# Mutating a nanobody against an Alteromonas DUF5675 protein

The target is a DUF5675 domain-containing protein from Alteromonas, possibly just one domain of it. Its site is mostly loops, around residues 33–44, 55–59, 70–76 and 95–99, with neighbouring strands.

Target sequence: MKLWLNRLSTDNQGTPGHLFLGPWTAHTLELPWRDNQPNISCIPAGEYPIRLVKTRKPIGGRSHLYLIENVPGRTSILFHAGTFAGNKDEGFKTSVLGCVLTGYRTGSYQNQRAIFDTRRAVGDMLAILGGKPSTLIITNGWEKTHD

Starting nanobody: QVQLQESGGGLVMTGGSLRLSCAVSGRISSSLVMAWFRQAPGKEREFVSGMTWSSGTSYSADSVKDRFTISRDKTKNTVYLQMNSLKPEDTAVYYCAANVYTEYSEEGGYTSYNYWGQGTQVTVSS

In silico complex, binder last:
Amino acid sequence: MKLWLNRLSTDNQGTPGHLFLGPWTAHTLELPWRDNQPNISCIPAGEYPIRLVKTRKPIGGRSHLYLIENVPGRTSILFHAGTFAGNKDEGFKTSVLGCVLTGYRTGSYQNQRAIFDTRRAVGDMLAILGGKPSTLIITNGWEKTHD
Amino acid sequence: QVQLQESGGGLVMTGGSLRLSCAVSGRISSSLVMAWFRQAPGKEREFVSGMTWSSGTSYSADSVKDRFTISRDKTKNTVYLQMNSLKPEDTAVYYCAANVYTEYSEEGGYTSYNYWGQGTQVTVSS
């Protein structure tokens, strides 16, 4: 079963998207697309293997999280819980330097785009994947894909 | 641990080509991530192109996307940057950089380039 991430748009408050795993769905929030610059940008659209890893410290309440592999020029890109993915260079808050925030609700918090119910959503995703390797497919909704 | 040495820079006319090489020595692991950066006079260092060592999956920045290609030769432990259709704005010191995968940092998705070459000058004249 593959994990599909369809990004909707990108701006200084982040890159919102929808995550699909069979019948299960969630929202995502990533950093703005800024040309794959390390620690500044979300990762390129494309296809990536993912696997369960153990982090040195808990992130969003969990130490076992899915890592996105084979990201060119990037390391440690995980799915995890958190609230913001804004452009720090423009004064917005971020919980990530390239990771994918996953949650069940979107909205505004402290005058910034935010994602919510993220601990539960990450937990459910982990349970469905069952610790097994899988494949992630990311598409940018602002790009023409029919050509 | 990992040592990097660039070569292949020089003076070239607009429209010309150069191939930069980055010799990689020391402990090379399947977790090695490589990139080329450049720094022009008076500008901040910028990401040019990156890849994973094991798979060869790569990405080049939009400003060079159709002109520059990163690659590697595992038998020679060397990373390349093929630069075609060079323009005066490509003039910069080019750096090879590397990271070995480490455990997640608190900020999530942090990529630390811990190993750098000395740089090689590329000058594109009109």

Both chains are numbered sequentially, without antibody numbering conventions. All structures here are models, so every effect on binding is a prediction. Each mutant is built from the running best and compared with it, beginning with the starting nanobody.

## 1. Gly50 to Glu, Tyr104 to Leu, Ser105 to Pro

This mutant is predicted to be strongly deleterious and has no reliable pose. In the starting binder, Gly50 grazes target Pro72 and Gly73, Tyr104 rests on Thr55, and Ser105 brushes Ile59. Glutamate might crowd the interface and proline might constrain CDR3, but their effects cannot be separated.

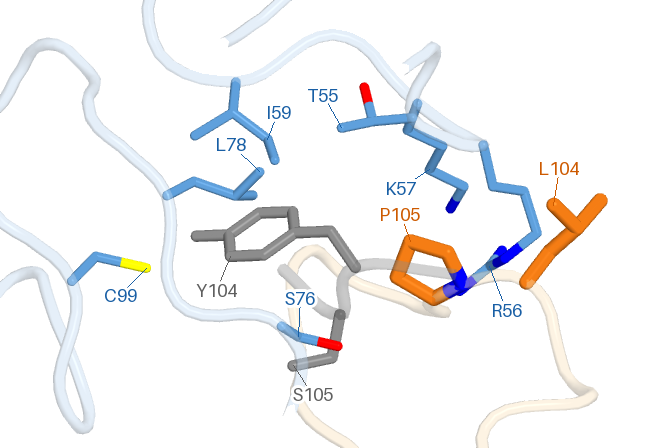
Tyr104 to Leu and Ser105 to Pro overlaid on the earlier pose near target Thr55 and Ile59, with old side chains gray, new ones orange and target residues blue. Dashes in these pictures mark polar contacts in a single prediction; a bond that most other predictions lack is treated as absent in the text.

## 2. Ser58 to Ile

The mutation is predicted to be deleterious. Either side chain at this CDR2 position only skims target Pro72, so the contacts do not explain the loss.

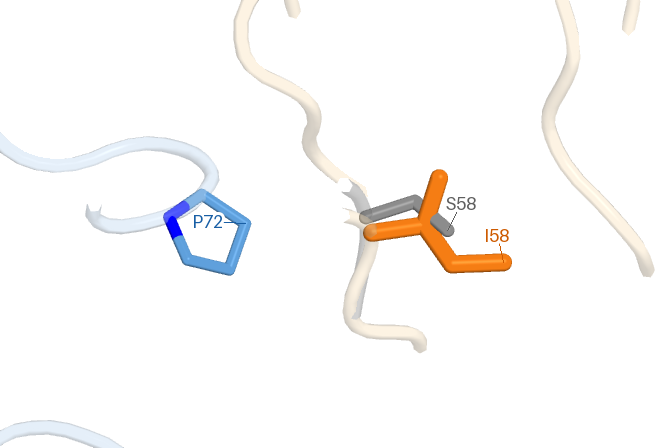
Ser58 to Ile beside target Pro72.

## 3. Tyr59 to Asn, Gly109 to Ser, Tyr113 to Phe

Together these are predicted to be severely damaging, leaving the placement uncertain. Binder Tyr59 normally lies against target Trp33, Asp35, Asn36, Pro44 and Pro72 and hydrogen-bonds to Asp35, a spread asparagine could hardly cover. Gly109 pairs backbones with target Ser76, and Tyr113 bonds to the Gly73 backbone, so several anchors change at once.

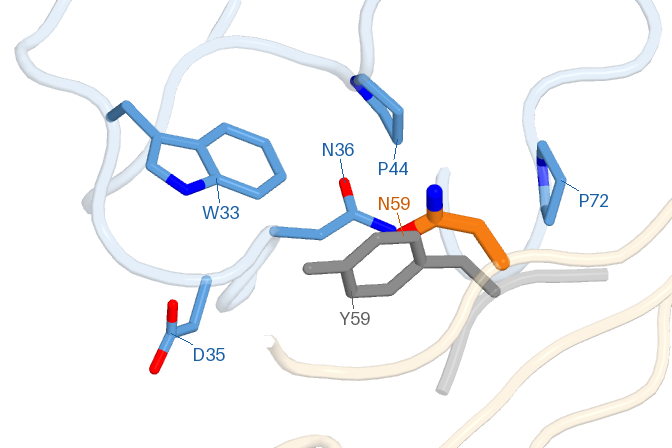
Tyr59 to Asn among target Trp33, Asp35, Asn36, Pro44 and Pro72.

## 4. Gly50 to Leu, Thr57 to Ala, Tyr101 to Phe

The combination is predicted to be highly deleterious, with no dependable complex. Binder Thr57 had leaned on target Pro72, and Tyr101 on Leu67. A second failure involving a side chain at 50 suggests little room there, without proving it.

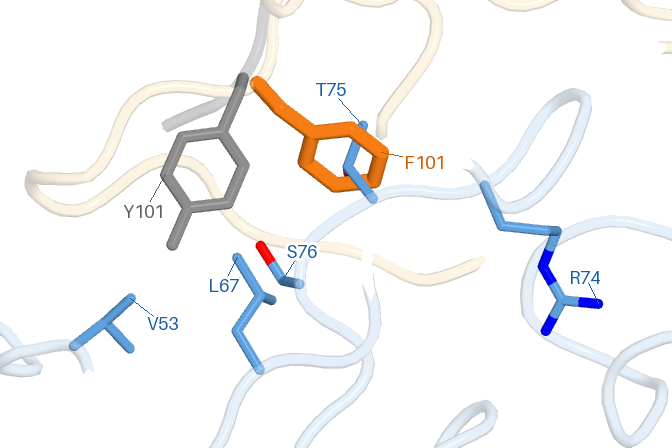
Tyr101 to Phe overlaid on the earlier pose near target Leu67 and Thr75.

## 5. Glu103 to His

This single CDR3 mutation is predicted to be very damaging, and no trustworthy pose emerges. Binder Glu103 lies against target Arg56. Histidine swaps a flexible, negative side chain for a ring, so charge or shape could be responsible.

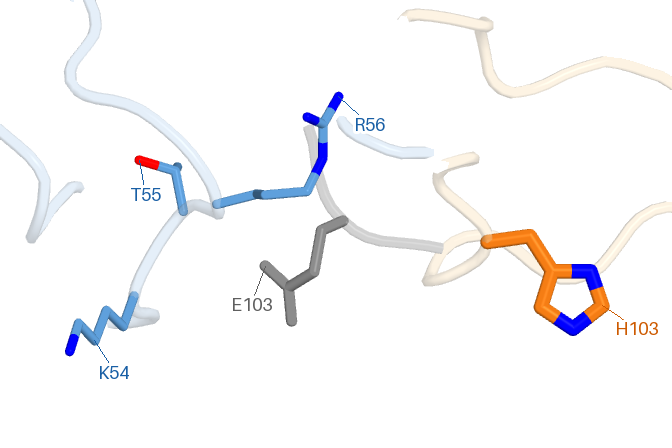
Glu103 to His overlaid on the earlier pose near target Lys54, Thr55 and Arg56.

## 6. Tyr113 to Phe

Removing this hydroxyl is predicted to be deleterious. Phenylalanine still touches target Gly73 but loses both the hydrogen bond to its backbone and the packing on Pro38. The hydroxyl probably helps seat the ring between the two loops.

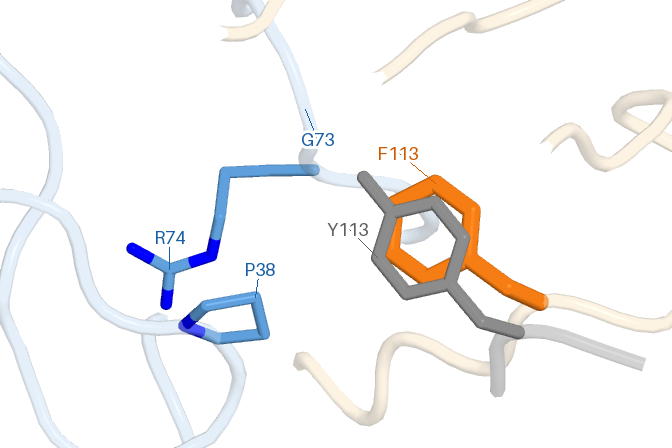
Tyr113 to Phe near target Pro38, Gly73 and Arg74.

## 7. Thr57 to Asn, Tyr101 to Pro, Thr111 to Ser

The trio is predicted to be beneficial and becomes the running best. Binder residue 57 trades packing on target Pro72 for a hydrogen bond to the Asn70 backbone, and residue 101 moves from Leu67 to Thr75. Ser111 keeps threonine's bonds to Asn39 and the Thr75 backbone, gives up packing on Arg74, and adds a bond to the Thr75 side chain.

Framework Phe37 also reaches target Pro38. Better polar pairing may explain the gain, though no single mutation can claim it.

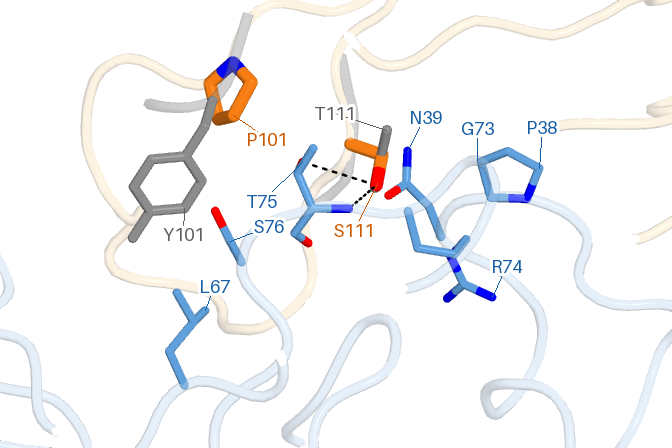
Thr111 to Ser and Tyr101 to Pro around target Asn39, Leu67, Arg74 and Thr75.

## 8. Ser55 to Gly, Tyr59 to Lys, Ser105 to Glu

This set is predicted to be strongly damaging. Binder Lys59 retains target Trp33, Pro44 and Pro72 but loses Asn36, and a flexible chain probably covers this patch less well than a ring. Residue 55 still just grazes Asn70, while 105 shifts its light touch from Ile59 to Arg56. New hydrogen bonds from binder Phe47 to Gln37 and Thr52 to Asn70 do not compensate.

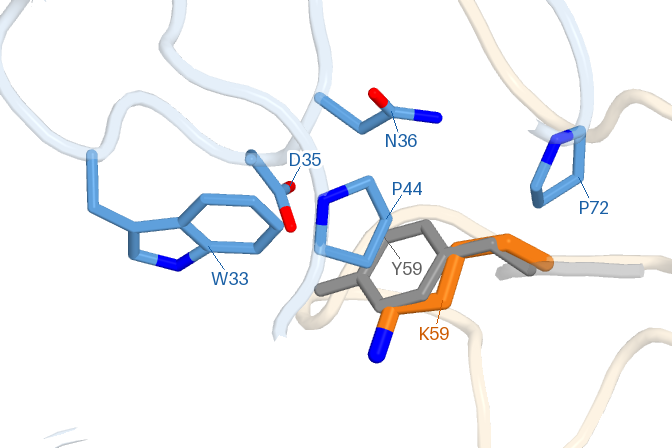
Tyr59 to Lys among target Trp33, Asn36, Pro44 and Pro72.

## 9. Thr52 to Arg, Asn99 to Leu, Tyr110 to Phe

These mutations are predicted to be severely deleterious, and the binder finds no convincing position. Arginine adds bulk where Thr52 meets target Asn70, and leucine cannot make Asn99's side-chain hydrogen bond to Thr75. Phenylalanine keeps the ring that Tyr110 lays on target Asn39 and Leu97, making it the mildest change chemically, though it is not tested alone.

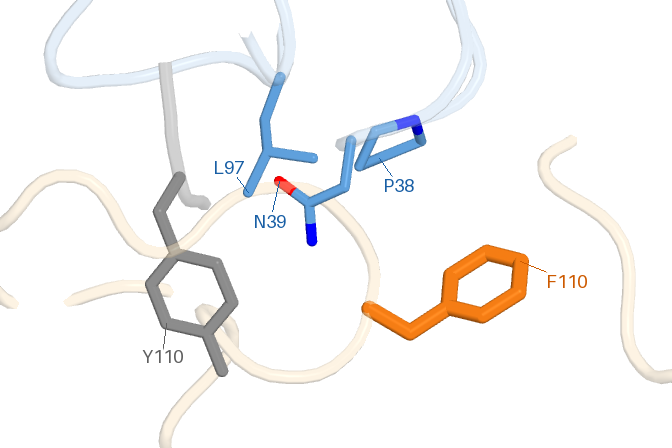
Tyr110 to Phe overlaid on the earlier pose near target Pro38, Asn39 and Leu97.

## 10. Gly50 to Leu, Gly108 to Ala, Gly109 to Val

Replacing these glycines is predicted to be highly damaging, with no reliable pose. Binder Gly108 and Gly109 pair backbones with target Leu97 and Ser76, respectively. Side chains could obstruct such a close approach, but leucine at 50, beside target Pro72, is also a suspect.

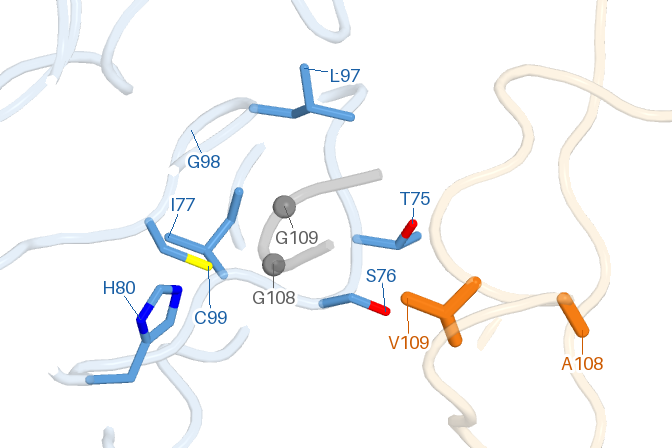
Gly108 to Ala and Gly109 to Val overlaid on the earlier pose near target Ser76 and Leu97.

## 11. Tyr104 to Ser, Tyr110 to Phe, Tyr113 to Leu

This mutant is predicted to be strongly deleterious and cannot be placed with confidence. In the running best, Tyr104 covers target Val53, Leu67 and Ser76, Tyr110 covers Asn39 and Leu97, and Tyr113 bridges Pro38 and Gly73. Losing two rings and every hydroxyl in its original position plausibly strips CDR3 of much of its support.

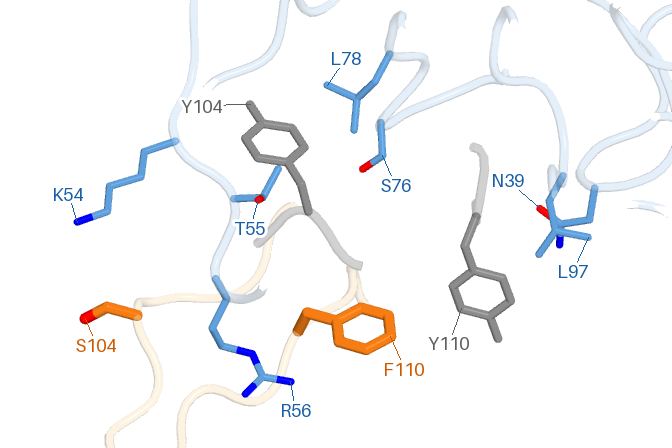
Tyr110 to Phe and Tyr104 to Ser overlaid on the earlier pose near target Asn39, Ser76 and Leu97.

## 12. Glu103 to Ser

Serine is predicted to be advantageous and is carried forward. It gives up the salt bridge that Glu103 makes with target Arg56 in the running best, only brushing Arg56 and Ser76. Meanwhile, binder Tyr59 gains packing on Asp35, and Asn99 on Thr75. Given the histidine result, small size may matter more than charge here, perhaps by letting the loop settle.

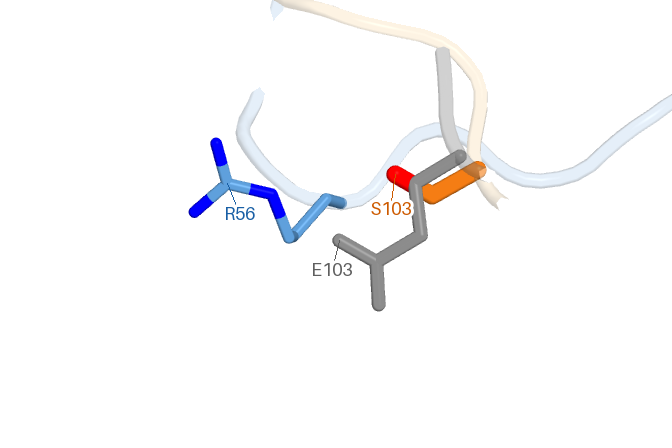
Glu103 to Ser beside target Arg56.

## 13. Glu106 to Gly

Alone, this mutation is predicted to be deleterious. Binder residue 106 makes only glancing contact with target Ile59 before and after, so the contacts offer no explanation.

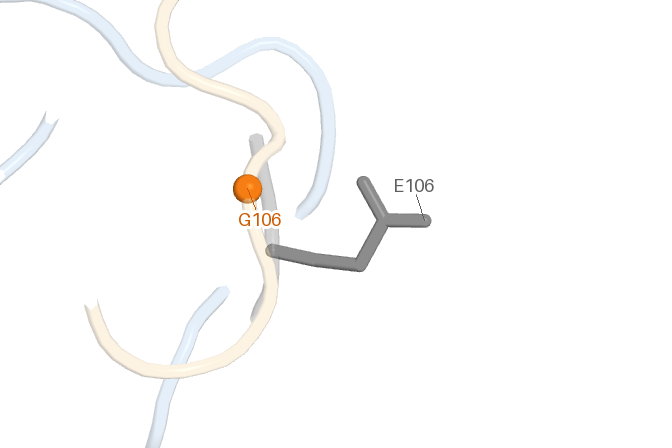
Glu106 to Gly, with the old binder overlaid on the new pose and no target residue close enough to draw.

## 14. Tyr59 to Val, Gly109 to Ala, Ser111 to Leu

The three are predicted to be very damaging, and the pose shifts. Binder Val59 keeps only target Pro44 and Pro72, while Ala109 and Leu111 lose steady contact, ending the bonds to Ser76, Asn39 and Thr75. Binder Gly108 also releases Leu97 and Gly98, and Asp62 stops packing on Asp35. These hydrophobic replacements seem poorly suited to a surface held through hydrogen bonds.

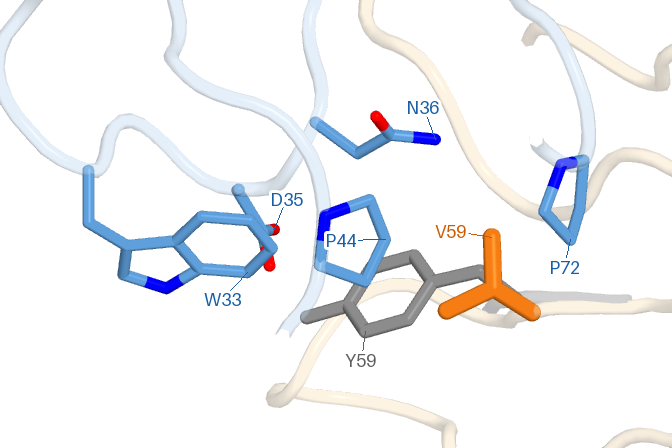
Tyr59 to Val near target Trp33, Asp35, Pro44 and Pro72.

## 15. Glu106 to Val

Valine is predicted to be strongly deleterious. It adds packing on target Lys57 and Ile59, while framework Phe47 loses target Asn36. A branched side chain may distort CDR3; whatever the cause, more local contact does not ensure a better design.

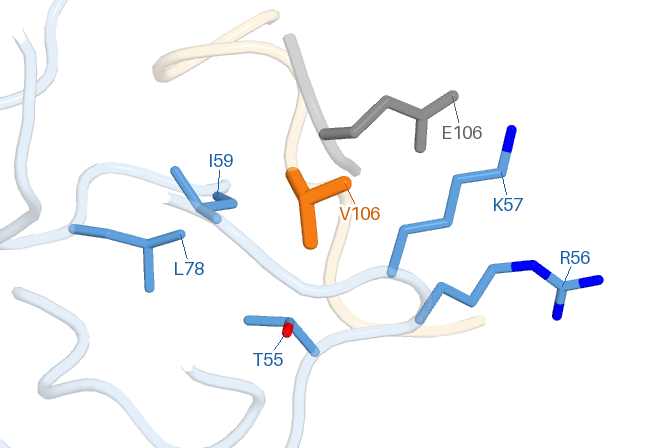
Glu106 to Val near target Arg56, Lys57 and Ile59.

## 16. Val33 to Leu, Asn57 to Gly, Ser58 to Tyr

This combination is predicted to be severely damaging and docks differently. Binder residue 33, in CDR1, leaves target Gly73 and Thr75 for His18 and Phe20. Gly57 loses the Asn70 bond and, like Tyr58, merely grazes the surface around target Trp4. The new contacts probably reflect displacement rather than a useful fit.

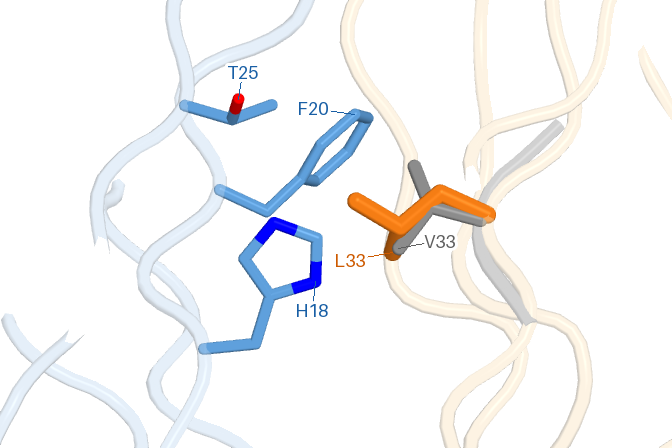
Val33 to Leu near target His18, Phe20 and Thr25, with the old binder overlaid on the new pose.

## 17. Ser31 to Asn, Asn99 to Asp, Glu106 to Gly

The mutant is predicted to be beneficial and becomes the running best. Binder residue 31 has no steady target contact either way, Asp99 preserves the hydrogen bond and packing with target Thr75, and Gly106 still skims Ile59. These contacts leave the gain unexplained. Since Gly106 alone was deleterious, the companion mutations appear to offset or alter its effect.

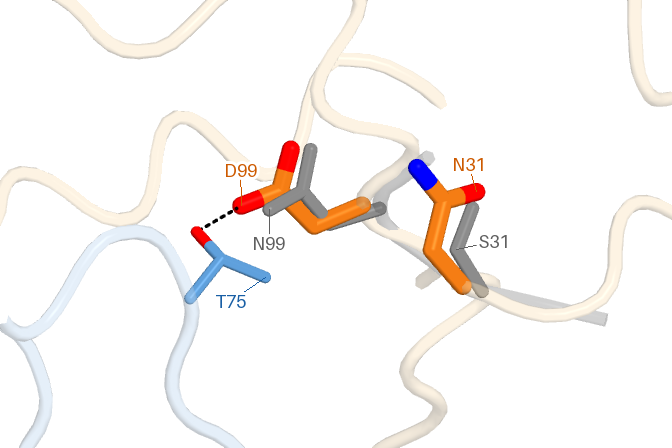
Asn99 to Asp and Ser31 to Asn, shown with target Thr75.

## What the target wants

The overall best combines the mutations of mutants 7, 12 and 17. It has a confidently modelled interface and is predicted to be far better than the start.

Final nanobody: QVQLQESGGGLVMTGGSLRLSCAVSGRISSNLVMAWFRQAPGKEREFVSGMTWSSGNSYSADSVKDRFTISRDKTKNTVYLQMNSLKPEDTAVYYCAADVPTSYSGEGGYSSYNYWGQGTQVTVSS

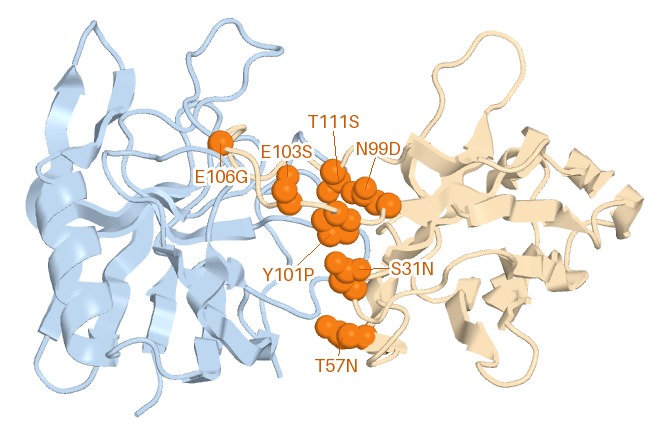
The final complex, with the target pale blue, the binder pale orange and side chains that differ from the start as orange spheres.

The predictions favor tyrosines as the binder's main anchors: Tyr59 across target Trp33, Asp35, Pro44 and Pro72; Tyr104 against Val53 and Leu67, now bonding to Arg51; Tyr110 on Asn39 and Leu97; and Tyr113 between Pro38 and Gly73. Only the last is tested alone, and its hydroxyl appears to matter. Framework Phe37 and Phe47 add aromatic packing on target Pro38.

They also favor compact residues around target Thr75, with binder Val33 and Pro101 for packing and Asp99 and Ser111 for hydrogen bonds. Asn57 supplies a polar partner for the target Asn70 backbone, and small Ser103 is preferred beside Arg56. Glycines at binder 108 and 109 appear to suit the close approach, with Gly108 pairing with the backbone of target residues 97–99.

The models argue against Ile58, His103, Val106 and Phe113, and against Gly106 without its companions. Replacing binder Gly50, Tyr59, Gly108 or Gly109 also looks risky, although that evidence comes only from combined mutations.